Researcher: The target is an endonuclease domain-containing protein from Gordonia: MRRRSFPSEDLTEVRGIPTTALPLTILAAAGELDDGLAIMDRALQTRKVSLHELRAALDRNSGAIGMLHARRLLAAAEDLSESELERKFVRFLRRHRITGWQQQVYVGHRRIDFVWPAERIAVSLHGWAFHHVHDRWEGDQETTNMLVGLGWLPLIFTWKRLEFEPDGVRSELCAAIELRQ

The starting binder is a nanobody, numbered sequentially along its chain: QVQLVESGGGVVQPGRSLRLSCAASGSISRIVVMGWYRQAPGKQRELVASIFIRSGGTNYADSVKGRFTISRDNSKNTMYLQMNSLKPEDTAVYYCYAKRVLSVDDPDVGFEDYWGQGTQVTVSS

Co-folded model of the target and the binder:
Amino acid sequence: MRRRSFPSEDLTEVRGIPTTALPLTILAAAGELDDGLAIMDRALQTRKVSLHELRAALDRNSGAIGMLHARRLLAAAEDLSESELERKFVRFLRRHRITGWQQQVYVGHRRIDFVWPAERIAVSLHGWAFHHVHDRWEGDQETTNMLVGLGWLPLIFTWKRLEFEPDGVRSELCAAIELRQ
Amino acid sequence: QVQLVESGGGVVQPGRSLRLSCAASGSISRIVVMGWYRQAPGKQRELVASIFIRSGGTNYADSVKGRFTISRDNSKNTMYLQMNSLKPEDTAVYYCYAKRVLSVDDPDVGFEDYWGQGTQVTVSS
């Protein structure tokens, strides 16, 4: 076990007394409480912290015992690189023997993560269920409207659903494919 | 509400040891961090050590590293500070501290800070 000091960035003053700052407090809550994911999502949604601030606090405290669960939850909250999330979805498609798809295909003027050209299904992947969907709201609405106007069925799946609700994702995707055959 | 009650302070000679205790009671299920602060006369209250409740991760002020050890006993809801190799500059009132996180059902994501009454530690020859 390593003995550690808090970096000055992880302290704030409450009535002149340095206490743990909000980013580190959110990470601690995420690791310590059963509803830690919901606490982190709410803090991000209300803009009390940013993903950058949470990542920076985690990195400053990377050797601290007790940050493992917070690290996993933060990774789930971060937008995975496009390639990592796409690789996860490819593994999912192959595991369930779902075929007929292509990656990174333009439909109209927008590049779509996964398409089923025969069925005219367009799947967009998002790295975090709540925060990243919110931050990209306007762009996603424009893409969805364009796809519908071109006769495509748009679907959005999140990393969170792929990780924790894979059977639901499979059922929705397979139902869409069957309906359009 | 959280109540924090410190004990174990006293007068000791330099180089000796003391163990402080802090018993927590009340609405303690959502406490995520506990710790010890100290305030010497004429100085601001400063963090000495902290511990994450579930995971047990610890942090220490540079001035006490290697001499002080924070720990806790979940079955008794009690936190401890073992203070070894005490120095005159460790003389202070020591306060127990807890940070409780509010539920997401509350309108704001927030937390509450709780303080004990303090216990005096005096290190003198």

Modeller: All structures and mutation effects here are inferred from computed predictions of the interface, not measured.

Researcher: The first round changes the binder's V to Q at position 33, in CDR1. What happens?

Modeller: The modelled interface improves, and this design becomes the incumbent, the base for further mutation. V33 has no steady partner, while the longer glutamine grazes target F6 and T20. Elsewhere, binder F111 gains target I26, but packing on target P18, T19 and M67 is lost, so the contacts offer no clear explanation.

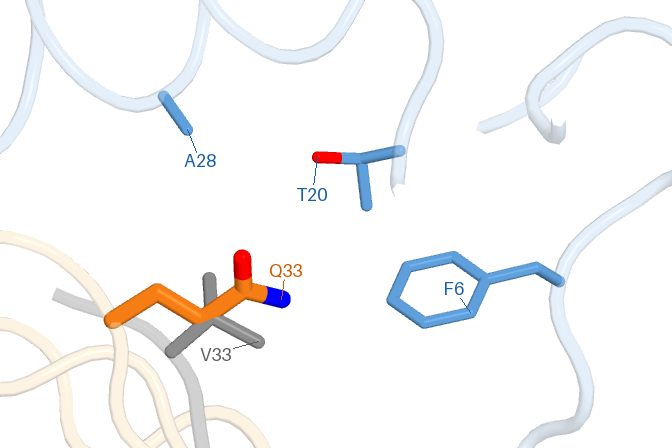
V to Q at position 33, with the old side chain gray, the new one orange, and target F6, T20 and A28 blue. Here and below, any dashes link polar atoms that lie close in one sampled model; the text counts only contacts that most of the models share.

Researcher: What about S to T at position 50 and S to D at 55, in CDR2, with D to S at 108, in CDR3?

Modeller: The calculation disfavors the combination. T50 rests more fully on target F6, and position 108 still only brushes target K48. Binder S55's side-chain hydrogen bond to target E32 gives way to two neighboring negative charges. Repulsion is a plausible cause, though this round does not isolate it.

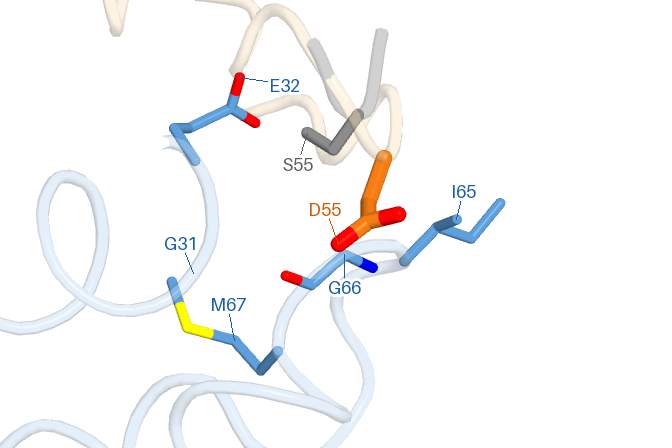
S to D at position 55, near target E32, I65 and G66.

Researcher: And K to N at position 99, in CDR3?

Modeller: Computed binding goes down sharply. K99 lies against target T25, whereas the variant cannot be placed reliably. Asparagine may be too short to replace lysine there, and it also removes a charge.

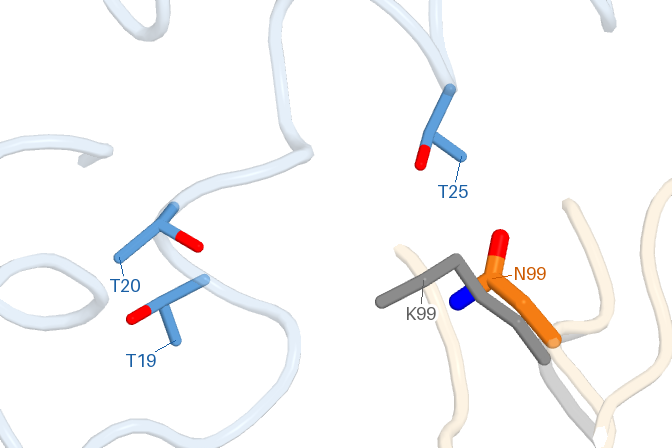
K to N at position 99, near target T19, T20 and T25.

Researcher: How does F to L at position 52, in CDR2, fare?

Modeller: It is expected to be a weaker binder. F52 packs against target F6 and A28, while leucine meets target E32 instead. An aromatic ring may fill the space beside the small A28 better.

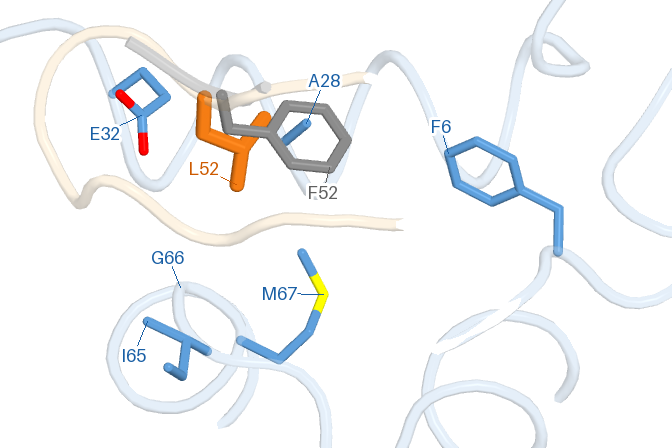
F to L at position 52, near target F6, A28 and E32.

Researcher: What does D to G at position 106, in CDR3, do?

Modeller: Computed binding goes up, and G106 joins Q33 in the incumbent. The aspartate only skims target R42, whereas glycine hydrogen-bonds to it through the backbone. Binder K65 also gains target R3, and binder V109 gains target I26. Glycine's flexibility may let the loop settle against the target's helices.

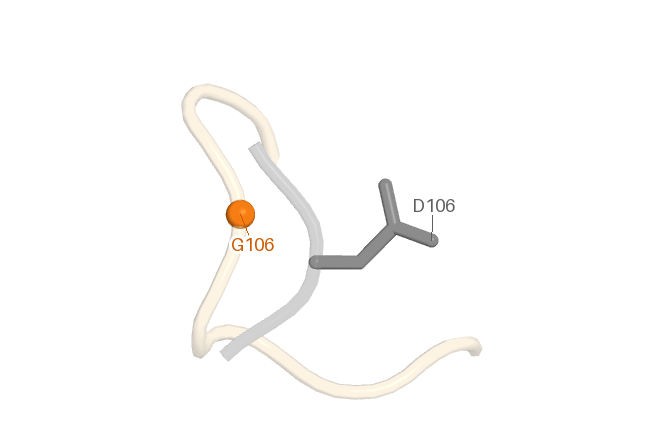
D to G at position 106, with no target residue close enough to be drawn.

Researcher: Suppose G to F at position 57, in CDR2, comes with P to A at 107 and D to A at 108, in CDR3?

Modeller: The calculation strongly disfavors that and gives no dependable pose. In the incumbent, G57 lightly touches target I65, P107 grazes target R42 and T46, and D108 forms a salt bridge with target K48. Added bulk, a looser loop or the lost charge could each contribute.

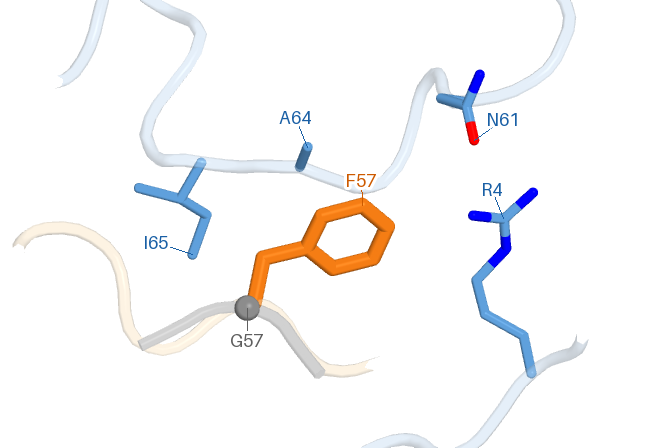
G to F at position 57, near target R4, N61, A64 and I65.

Researcher: And V to I at position 104, in CDR3?

Modeller: Computed binding is essentially unchanged, so the incumbent stays. Both side chains sit against target A38 and I39. The extra carbon finds no new partner, while binder V101 loses target I39 and binder V109 loses target I26.

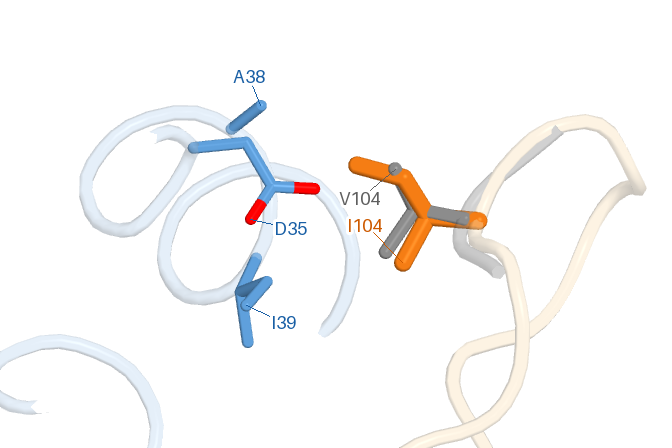
V to I at position 104, near target D35, A38 and I39.

Researcher: What about V to P at position 101, in the same loop?

Modeller: The modelled interface deteriorates. Valine covers target L33 and I39, but proline keeps only L33. Contacts shift elsewhere too: binder K99 gains a hydrogen bond to target T19, while binder K65 stops packing on target R3 and R4. Proline's constrained backbone may alter how the nanobody sits.

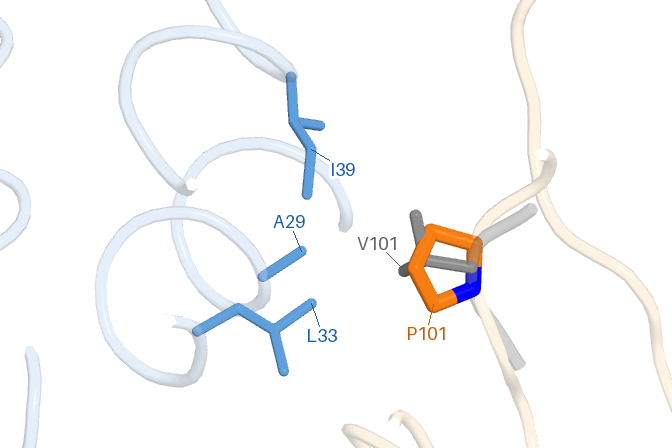
V to P at position 101, near target A29, L33 and I39.

Researcher: This round combines F to Y at position 52 with two CDR3 mutations, V to S at 104 and V to L at 109. What is the result?

Modeller: It is expected to be a stronger binder, and all three enter the incumbent. Y52 keeps target A28 and trades target F6 for E32. S104 keeps target A38 and gives up I39, but hydrogen-bonds to target D35 and, through its backbone, to R42. The longer L109 adds target I39 to its existing partners, I26 and A43.

Some contacts disappear, including binder S50 with target F6 and binder V101 with target I39. The new hydrogen bonds and leucine's reach may outweigh those losses, but no single mutation can take the credit.

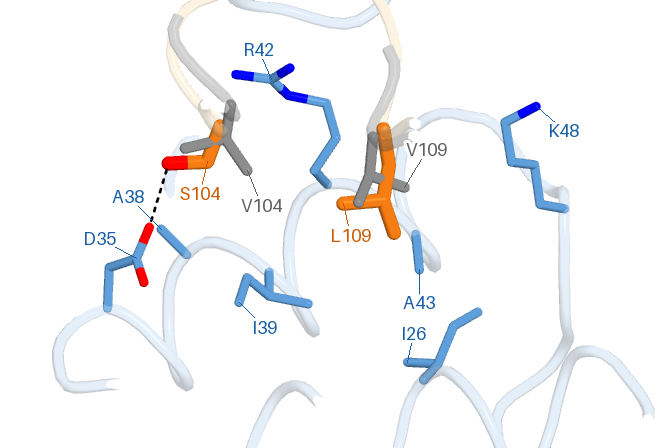
V to L at position 109 and V to S at 104, near target I26, D35, A38, I39, R42 and A43.

Researcher: How about R to Y at position 54 and S to D at 55, in CDR2, plus Y to F at 97, in CDR3?

Modeller: Computed binding falls steeply, with no reliable placement. In the incumbent, R54 forms a salt bridge with target D34, both R54 and S55 hydrogen-bond to target E32, and Y97 hardly reaches target T19. Removing a positive charge and adding a negative one probably suits this acidic patch poorly.

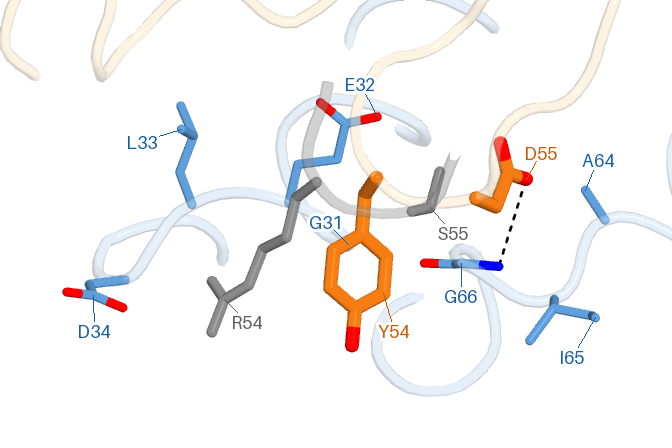
R to Y at position 54 and S to D at 55, near target E32 and D34.

Researcher: And R to Y at position 54 with S to K at 104 and D to S at 108?

Modeller: That is heavily disfavored by the calculation too, and its contacts are uncertain. Tyrosine cannot keep the salt bridge to target D34, and lysine may crowd serine's spot by target D35 and A38. Binder D108 only skirts target T46 and K48 beforehand. Both rounds with Y54 fare badly, but neither tests it alone.

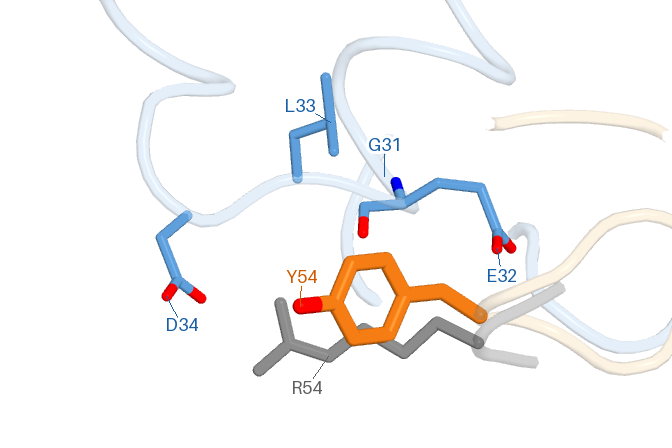
R to Y at position 54, laid onto the earlier design's pose, near target E32, L33 and D34.

Researcher: What follows from Y to R at position 52 and N to I at 59, in CDR2, with F to R at 111, in CDR3?

Modeller: A much weaker binder is expected, with no trustworthy pose. The mutations remove the ring on target A28 and E32, the side chain that hydrogen-bonds to target R4, and the ring on target L22, T25 and I26. Burying arginine in that last, largely hydrophobic patch could be costly, though the effects cannot be separated.

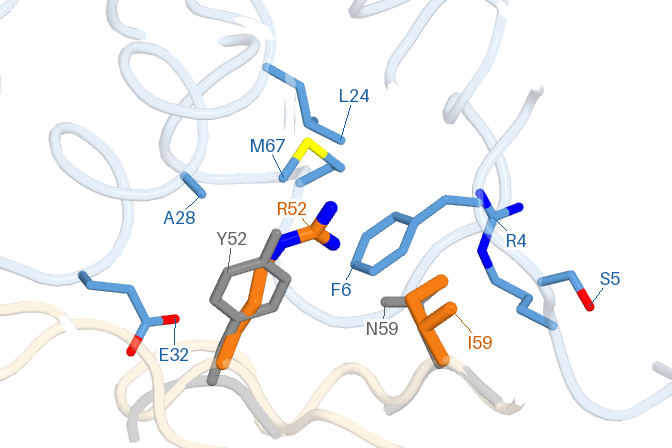
Y to R at position 52 and N to I at 59, laid onto the earlier design's pose, near target R4, F6, A28 and E32.

Researcher: What about S to T at position 104?

Modeller: The modelled interface holds about level, so S104 stays. Threonine keeps the backbone hydrogen bond to target R42 and exchanges contacts with target D35 and A38 for packing on I39. The D35 hydrogen bond therefore seems replaceable.

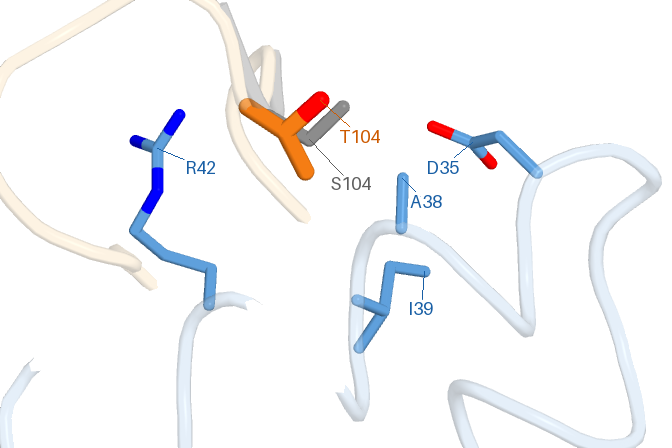
S to T at position 104, near target D35, A38, I39 and R42.

Researcher: How does K to N at position 99 fare on this incumbent?

Modeller: Computed binding goes down again, though less severely. Asparagine only grazes target T25, where lysine packs against it, which supports the idea that reach matters. New contacts elsewhere, such as binder F111 with target A29, do not appear to compensate.

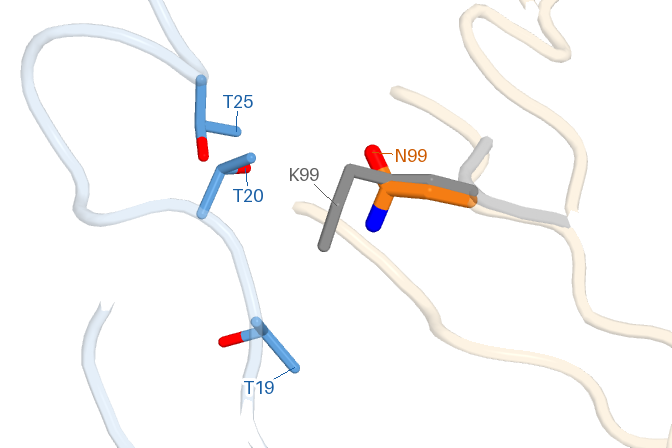
K to N at position 99, beside target T19, T20 and T25.

Researcher: And N to W at position 59?

Modeller: The modelled interface deteriorates. Asparagine hydrogen-bonds to target R4 and rests on F6. Tryptophan spreads across target R4, S5 and F6 but loses that bond, suggesting that a compact polar group suits this loop better than broad coverage.

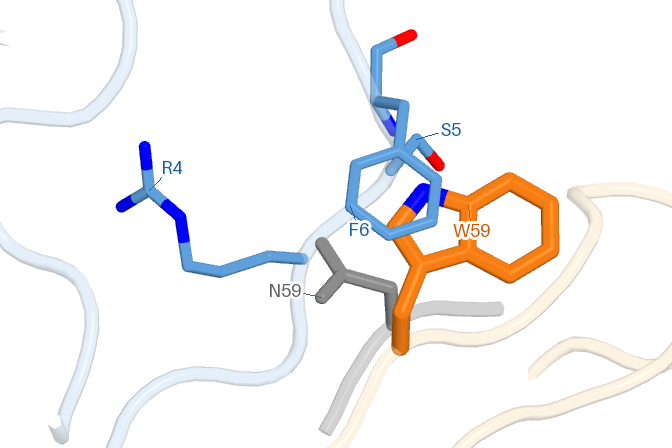
N to W at position 59, near target R4, S5 and F6.

Researcher: Which design comes out best overall?

Modeller: The one carrying Q33, Y52, S104, G106 and L109. The calculation strongly favors it over the start, with moderate confidence in its predicted interface. Its sequence is: QVQLVESGGGVVQPGRSLRLSCAASGSISRIVQMGWYRQAPGKQRELVASIYIRSGGTNYADSVKGRFTISRDNSKNTMYLQMNSLKPEDTAVYYCYAKRVLSSDGPDLGFEDYWGQGTQVTVSS

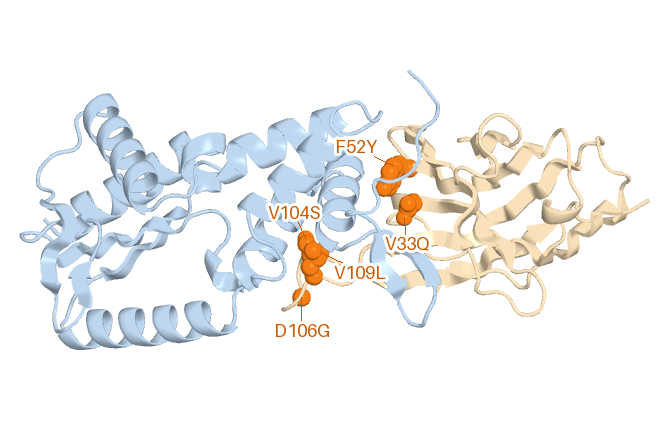
The final complex, with the target pale blue, the binder pale orange and the side chains that differ from the start as orange spheres.

Researcher: What does this target want from a binder?

Modeller: The predictions favor hydrophobic CDR3 side chains along the target's helices and adjoining loop: V101 on target L33, L109 on I26, I39 and A43, and F111 on L22, T25 and I26. They also favor glutamine at binder position 33, a long lysine at 99 and flexible glycine at 106, while 104 accepts serine or threonine.

In CDR2, they favor an aromatic ring at 52, positive R54 and neutral S55 facing target E32 and D34, and compact, polar N59 by target R4. Binder framework residues, including Y37, Y60 and K65, contact target I17, P18 and R3 to S5, but their preferences are untested.

The changes to avoid, on these predictions, are asparagine at 99, proline at 101, leucine at 52 and tryptophan at 59. Less certainly, because they appear only in combinations, the same goes for losing arginine at 54, adding an acid at 55 and putting a charge at 111.